# Substitutions in a minibinder against a bacterial DUF523 domain-containing protein

Target, a bacterial DUF523 domain-containing protein: MKKKVAISACLMGQHCRYDGRHNLQQQIIDRYGAENLLPLCPEVLGGLPTPRIPAEMQGNKICTQSGTDVTAAFMAGADEALKQAEAAGVQAAILKAKSPSCGCGLIYDGSFSGRLVPGDGIFTQKLKAKGIKVSTELDYI

Starting minibinder: QNEEERLWDRLFEKYYPAFYPRELEIKKENPGYSDEELYELAQKEFLIFFKGMKKEYDRLVAEMQ

The predicted pose of the binder on its target:
């Protein structure tokens, strides 16, 4: 049985971005084959609406610009996404760069100014803790 | 990033600051509310802001055709 690669659902064209758009990356689909990709959106799985107020990571919390703490929903969604990835035997993931859920290596710094800092999104952190390799769509440009 | 994506990003960055003060007001108006309750209230007003901005975006994209 071939193991699937987890992928942020918006990279497969699902309209699950905070602004209701997608981030379709046809070259990734072409390279892996759609049947070998497991699309996951931690934020939707955590019950967050689409569209939704933008949030950024601030230390170990995820907050809106006013400081409203939405960490619990993000963590619940990441836990559910990890559960589905593990059930599918996933050993690698391709996640949306810079996101508070899916960012890998760089994330927005919580100032809502476009500034980036080293760091991983919550789902990425959970995947790495399980030894799952994480890359982003930027590695496929 | 295509021209439509750049337009959306510019509109969002230009107009989202008008929503942010309303989020702050919601927090001041509802002391003692949990973050979940505050998010729910703010999300309802965000949808109003979002619909208005999306209407402007759709109009500008139509002009680009």
């Amino acid at each position: 049985m071939k193991k699937k690669v987890a992928i942020s659902a918006c990279l497969m064209g699902q309209h699950c971005r905070y602004d209701g758009r997608h981030n379709l990356q046809q070259q990734i689909i072409d390279r892996y084959g759609a049947e070998n990709l497991l699309p996951l959106c931690p934020e939707v799985l955590g019950g967050l609406p689409t569209p939704r107020i933008p949030a950024e990571m601030q230390g170990n919390k995820i907050c809106t610009q006013s400081g409203t703490d939405v960490t619990a929903a993000f963590m619940a969604g990441a836990d559910e996404a990890l559960k589905q990835a593990e059930a599918a035997g996933v050993q690698a993931a391709i996640l949306k760069a810079k996101s508070p859920s899916c960012g890998c290596g760089l994330i927005y710094d919580g100032s809502f100014s476009g500034r980036l800092v080293p760091g991983d999104g919550i789902f990425t952190q959970k995947l790495k803790a399980k030894g799952i390799k994480v890359s982003t769509e930027l590695d496929y440009i | 990033q295509n021209e439509e994506e750049r337009l959306w990003d510019r509109l969002f960055e230009k107009y989202y600051p008008a929503f942010y003060p309303r989020e702050l007001e919601i927090k001041k108006e509802n002391p003692g509310y949990s973050d979940e309750e505050l998010y729910e209230l703010a999300q309802k007003e965000f949808l109003i802001f979002f619909k208005g901005m999306k209407k402007e975006y759709d109009r500008l994209v139509a002009e680009m055709q």

All structures and effects on binding described here were computed predictions, not measurements.

## Trial 1: p.Glu23Arg

The starting design served as the baseline. Glu23, in the binder's first helix, hydrogen-bonded to the target's Thr64 and Ser66 and lay against the latter. The predicted outcome of p.Glu23Arg was a large loss of binding, with no reliable placement on the target. A carboxylate readily accepts hydrogen bonds from hydroxyl groups, and the longer, positive arginine probably could not fill that role.

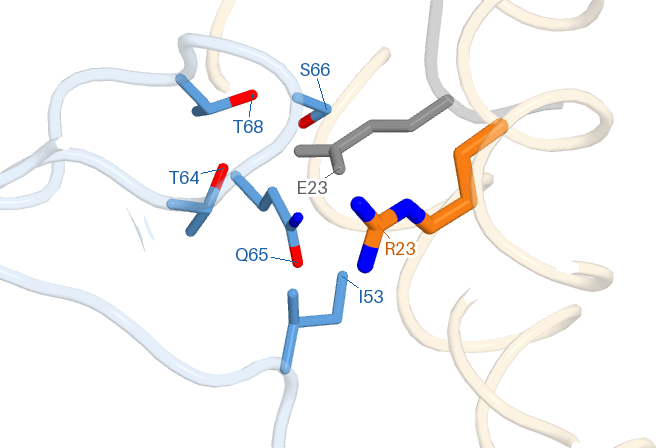
Binder p.Glu23Arg near target Ile53, Thr64, Gln65, Ser66 and Thr68, with the old side chain gray, the new one orange and target residues blue. Throughout, dashed lines are the polar contacts of just the one model drawn; the text counts only contacts that most of the models share.

## Trial 2: p.Leu24Lys

Next along the binder's helix, Leu24 rested on target Ser66. As I read the prediction, p.Leu24Lys was a non-event for binding. Lysine kept that contact, presumably through its hydrocarbon stem. Binder Glu23 gained a hydrogen bond to target Thr68, while binder Lys27 stopped packing on Ser66 and binder Asp35 lost its bond to the target's Asp69 backbone. The baseline stayed.

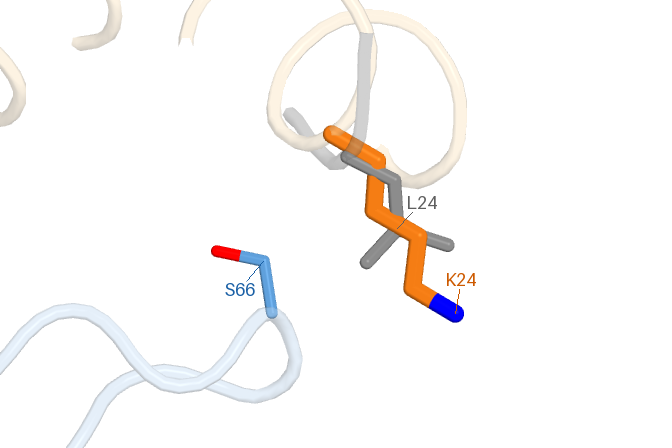
Binder p.Leu24Lys beside target Ser66.

## Trial 3: p.Leu24Ala

The same binder leucine, lying on target Ser66, was cut back to a methyl group. The p.Leu24Ala change was predicted to be neutral and was not kept. Alanine only grazed Ser66, and binder Glu23 again reached target Thr68. Packing from position 24 apparently contributed little.

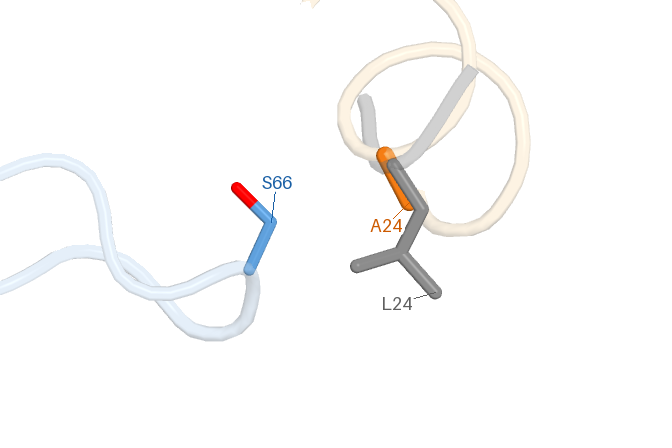
Binder p.Leu24Ala beside target Ser66.

## Trial 4: p.Gln43Leu

Gln43, in the binder's second helix, sat against target Pro49 and hydrogen-bonded to the backbone of Pro51 and Ile53. The computed outcome of p.Gln43Leu was a severe loss of binding, and the complex became uncertain. Leucine is similar in size but has no amide, so it likely left the loop's polar backbone without a partner.

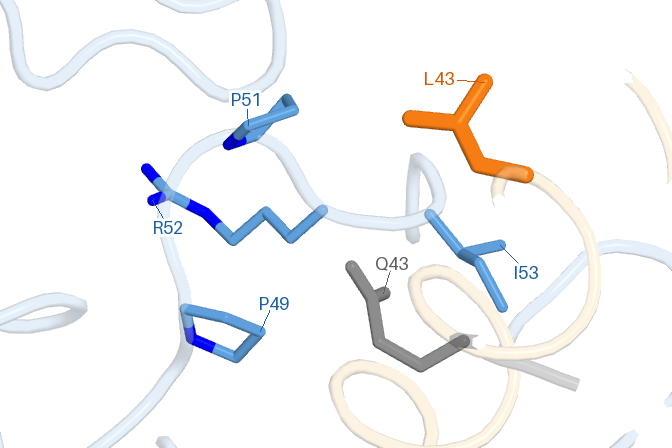
Binder p.Gln43Leu, overlaid on the earlier pose, with target Pro49, Pro51, Arg52 and Ile53.

## Trial 5: p.Glu23Lys + p.Asp35Glu + p.Ala42Ile + p.Phe50Ala

Binder Glu23 bonded to target Thr64 and Ser66, and binder Asp35 lay on Thr68 and Asp69, bonding to the latter's backbone. Binder Ala42 brushed Ile53, and Phe50 covered Asp19 and Pro51. To my eye, this set was a major predicted loss for binding. No dependable pose emerged. The charge reversal at 23 echoed trial 1, but losing a ring at 50 or crowding position 42 could also have mattered.

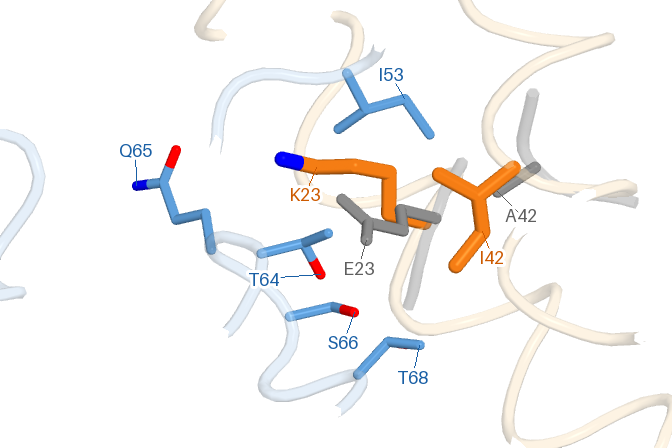
Binder p.Glu23Lys and p.Ala42Ile, overlaid on the earlier pose, with target Ile53, Thr64, Gln65, Ser66 and Thr68.

## Trial 6: p.Glu4Lys + p.Asp9Glu + p.Asp35Ser + p.Phe46Gln

In the binder, Glu4 had no consistent partner, Asp9 formed a salt bridge with target Arg21, Asp35 met Thr68 and Asp69, and Phe46 lay across Pro51, Arg52 and Ile53. These changes hurt predicted binding badly, leaving the binder's position unresolved. Replacing a broad aromatic face with a polar amide was one plausible cause, though no substitution was isolated here.

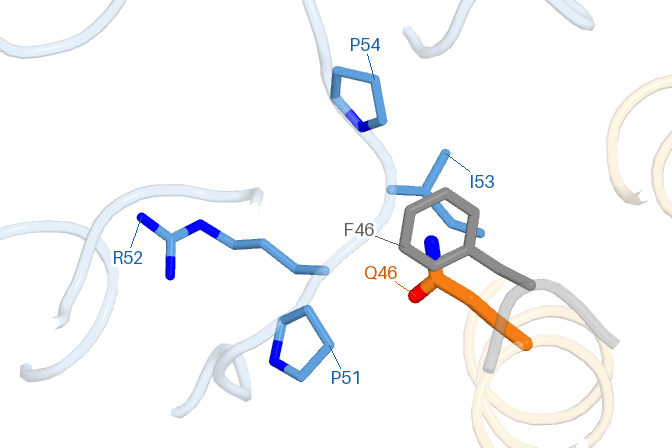
Binder p.Phe46Gln with target Pro51, Arg52, Ile53 and Pro54.

## Trial 7: p.Tyr16Gln + p.Tyr20Thr + p.Lys27His + p.Asp35Lys

Binder Tyr16 touched target Pro54, Tyr20 touched Gln65 and Ser66, and Lys27 bonded to the Ser66 backbone. Binder Asp35 sat near the like-charged target Asp69. The modelled outcome was a steep loss of binding, without a trustworthy complex. Lysine at 35 might have suited Asp69, but any benefit was hidden, perhaps by the removal of both tyrosine rings.

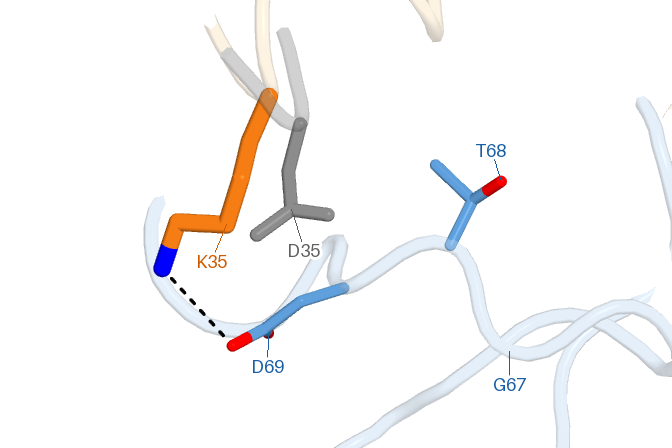
Binder p.Asp35Lys with target Gly67, Thr68 and Asp69.

## Trial 8: p.Leu38Thr

Leu38, in the binder's second helix, only skimmed target Thr68. The way I saw the prediction, p.Leu38Thr made little difference to binding, and the baseline stood. Threonine stayed just as marginal, suggesting a position at the rim of the interface. Binder Glu23 picked up target Thr68 and Gln43 picked up Arg52, while Lys27 stopped packing on Ser66.

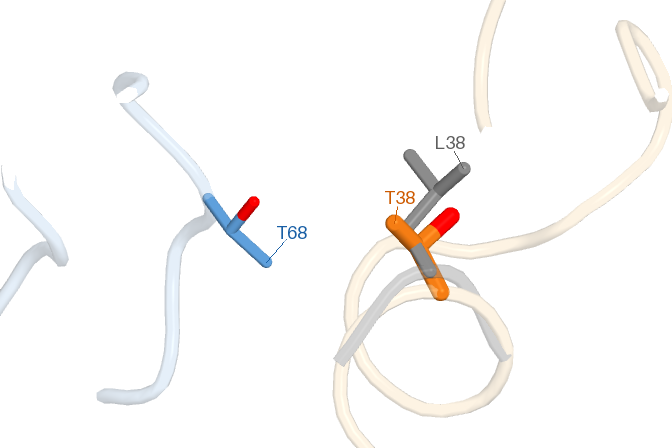
Binder p.Leu38Thr beside target Thr68.

## Trial 9: p.Phe19Lys

Phe19, in the binder's first helix, leaned on target Ile53. The p.Phe19Lys change was predicted to hurt binding greatly. Lysine found no lasting partner, and binder Tyr16 and Tyr20 came away from target Pro54, Gln65 and Ser66. Binder Glu23 and Tyr39 added contacts around Thr64 and Thr68, evidently without compensating. The ring probably both covered the hydrophobic Ile53 and kept this stretch of helix seated.

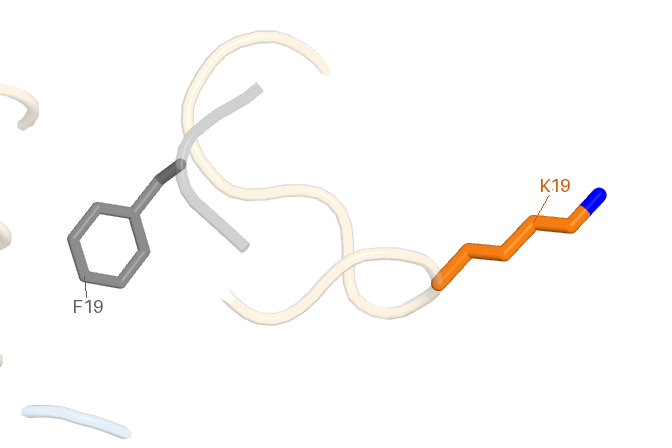
Binder p.Phe19Lys, with the old binder overlaid on the new pose and no target residue near enough to draw.

## Trial 10: p.Tyr16Val

Binder Tyr16 rested against target Pro54. The predicted outcome of p.Tyr16Val was no real change in binding, so it was not adopted. Valine still reached Pro54, implying that a modest nonpolar group sufficed. Binder Gln43 gained contact with target Arg52, and Asp35 lost its bond to the Asp69 backbone.

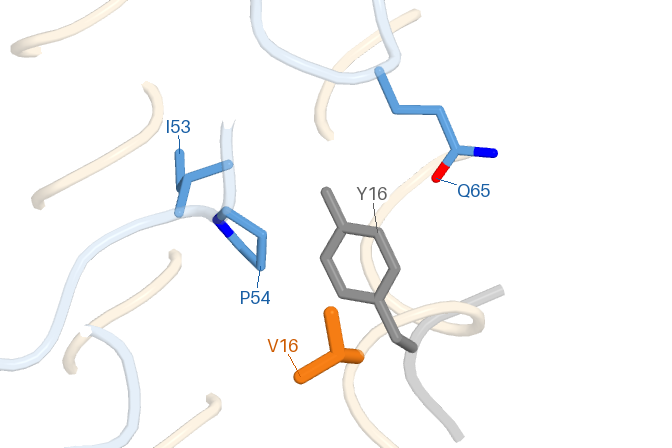
Binder p.Tyr16Val with target Ile53, Pro54 and Gln65.

## Trial 11: p.Trp8Phe

Trp8, early in the binder's first helix, lay against target Asp19 and Arg21 and hydrogen-bonded to Asp19. By my reading, p.Trp8Phe was a large predicted gain for binding, and it became the baseline. Phenylalanine packed on the same residues but gave up the hydrogen bond, so the contacts alone did not explain the gain. The smaller ring may simply have fitted better.

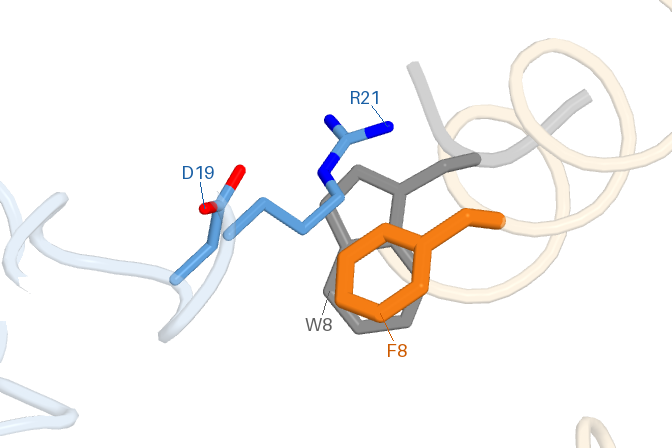
Binder p.Trp8Phe with target Asp19 and Arg21.

## Trial 12: p.Glu5Pro + p.Phe8Met + p.Phe46Tyr + p.Phe50Leu

On the new baseline, binder Glu5 grazed target Arg21, Phe8 covered Asp19 and Arg21, Phe46 spanned Pro51 through Pro54, and Phe50 touched Asp19 and Pro51. Together the changes hurt computed binding severely.

Tyr46 added hydrogen bonds to the target's Tyr18 and Arg52 backbone, but Met8 and Leu50 both lost Asp19, which now lay near the binder's like-charged Asp9. Binder Tyr39 took over from Gln43 in bonding to the Ile53 backbone. Lost aromatic packing around Asp19 may have been costly, and proline could have disturbed the helix, but these effects could not be separated.

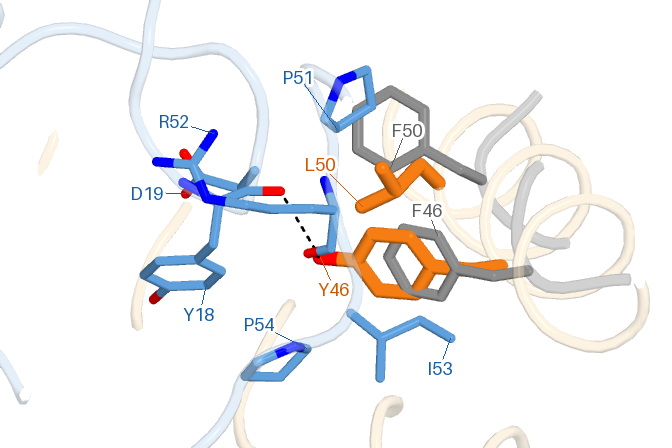
Binder p.Phe46Tyr and p.Phe50Leu with target Tyr18, Asp19 and Pro51 through Pro54.

## Trial 13: p.Asp9Glu

Binder Asp9 made the salt bridge to target Arg21. The predicted outcome of p.Asp9Glu was a loss of binding. Glutamate kept the charge but hardly reached Arg21, and the bridge disappeared. Its extra methylene probably put the carboxylate out of position, which may also have contributed in trial 6.

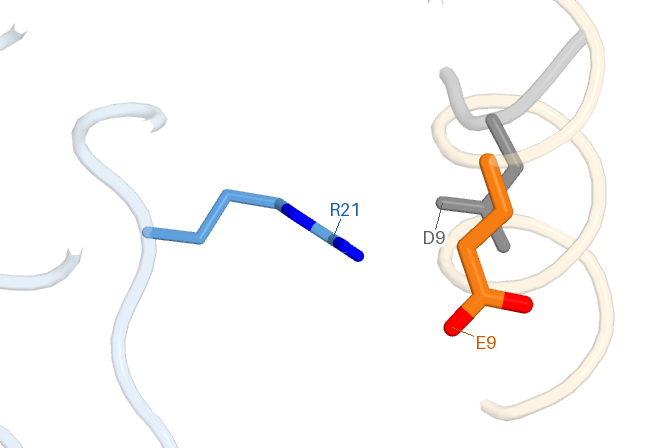
Binder p.Asp9Glu beside target Arg21.

## Trial 14: p.Lys27Leu

Lys27, late in the binder's first helix, hydrogen-bonded to the backbone of target Ser66. I took p.Lys27Leu to be a predicted non-event for binding, and it did not replace the baseline. Leucine instead lay along Ser66, Gly67 and Thr68. Binder Tyr20, Glu23 and Tyr39 gained contacts on that loop, while Asp35 loosened from it and Phe12 left target Asp19. The gains and losses seemingly cancelled.

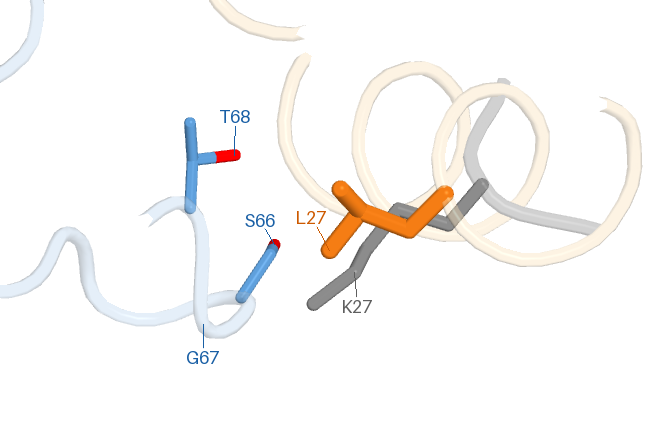
Binder p.Lys27Leu with target Ser66, Gly67 and Thr68.

## Trial 15: p.Phe8Asp

Binder Phe8 sat against target Asp19 and Arg21. The p.Phe8Asp change was predicted to hurt binding heavily, and no convincing pose remained. Aspartate could in principle have paired with Arg21, but it removed the ring and likely brought negative charge close to both target Asp19 and the binder's own Asp9.

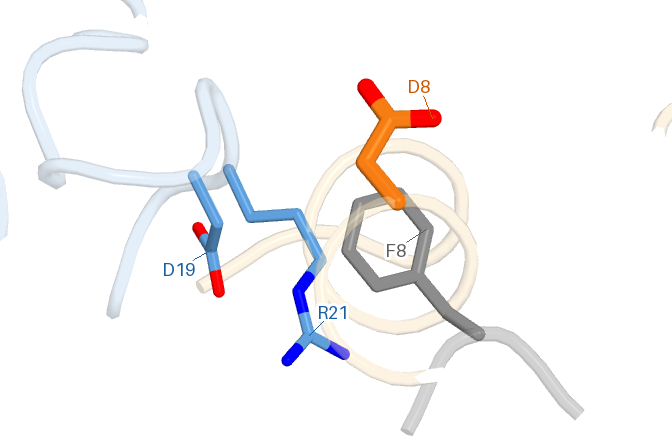
Binder p.Phe8Asp, overlaid on the earlier pose, with target Asp19 and Arg21.

## Trial 16: p.Phe8Lys + p.Phe12Ile + p.Leu38Ile + p.Gln43Val

Binder Phe8 covered target Asp19 and Arg21, Phe12 met Tyr18 and Asp19, Leu38 skimmed Thr68, and Gln43 bonded to the Pro51 and Ile53 backbone. The computed outcome was a large loss of binding, with the placement in doubt. Valine lacked the amide, as leucine had in trial 4, and both aromatic rings were gone. Any of these could have been responsible.

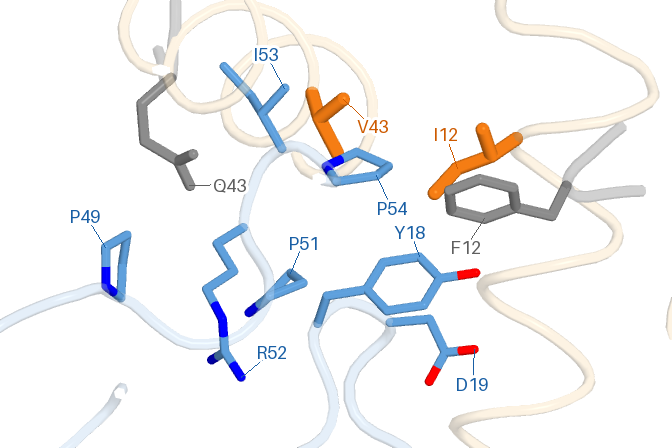
Binder p.Gln43Val and p.Phe12Ile, overlaid on the earlier pose, with target Tyr18, Asp19, Pro49 and Pro51 through Pro54.

## Trial 17: p.Tyr16Leu + p.Leu24Lys + p.Lys27Leu + p.Asp35Asn

Binder Tyr16 touched target Pro54, Leu24 and Lys27 engaged Ser66, and Asp35 lay on Thr68 and the like-charged Asp69. The way I saw it, this combination was a predicted gain for binding, and it became the baseline.

Leu16 kept Pro54, Lys24 kept Ser66, Leu27 covered Ser66 and Gly67, and Asn35 touched Asp69 without the backbone bond. Binder Tyr20 hydrogen-bonded to target Gln65 and, through its own backbone, to Ser66, while Glu23 added Thr68. Binder Gln43 lost its Ile53 bond, and Tyr39 left Thr64. Since p.Leu24Lys and p.Lys27Leu had each looked neutral alone, relief of repulsion at 35 was an appealing explanation, but neither p.Asp35Asn nor p.Tyr16Leu was tested alone.

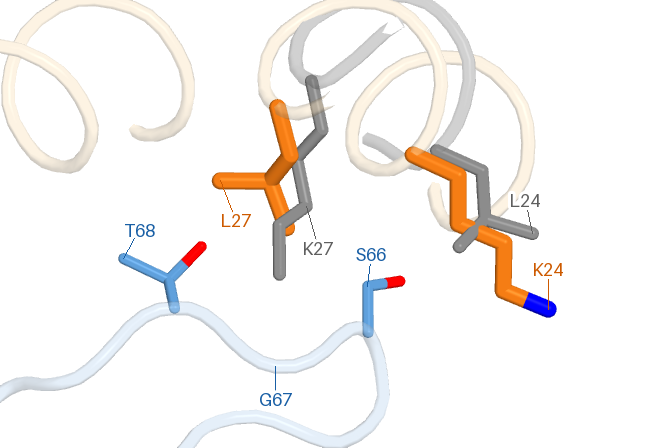
Binder p.Lys27Leu and p.Leu24Lys with target Ser66, Gly67 and Thr68.

## The best design and what the target wanted

The best design carried p.Trp8Phe + p.Tyr16Leu + p.Leu24Lys + p.Lys27Leu + p.Asp35Asn. It had a confidently modelled interface and was predicted to bind far better than the start.

Final minibinder: QNEEERLFDRLFEKYLPAFYPREKEILKENPGYSNEELYELAQKEFLIFFKGMKKEYDRLVAEMQ

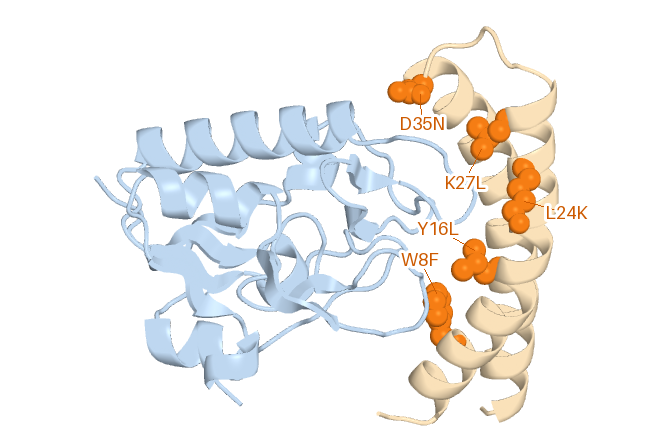
The final complex, with the target pale blue, the binder pale orange and side chains differing from the start as orange spheres.

At the target's Tyr18, Asp19 and Arg21, the predictions favored aromatic packing beside a short acid. Phenylalanine beat tryptophan at binder position 8, and aspartate beat glutamate at 9. Binder Phe12 and Phe50 also covered this patch, though they were only changed in combinations.

Along the target's proline-rich loop from Leu48 to Pro54, the predictions favored hydrophobic cover, notably binder Phe19 on Ile53, with the Gln43 amide bonding to the backbone. Binder Tyr39, Phe46 and Leu47 completed that surface without being tested individually.

At the target's Thr64 to Asp69 loop, they favored binder Glu23 among the hydroxyl groups, with Tyr20 alongside and, tentatively, a neutral residue at 35. Binder positions 16, 24, 27 and 38 tolerated some variation.

The predictions argued against positive charge at binder positions 19 or 23, an acid at 8, a longer acid at 9, a nonpolar residue at 43, and removing several interface rings at once.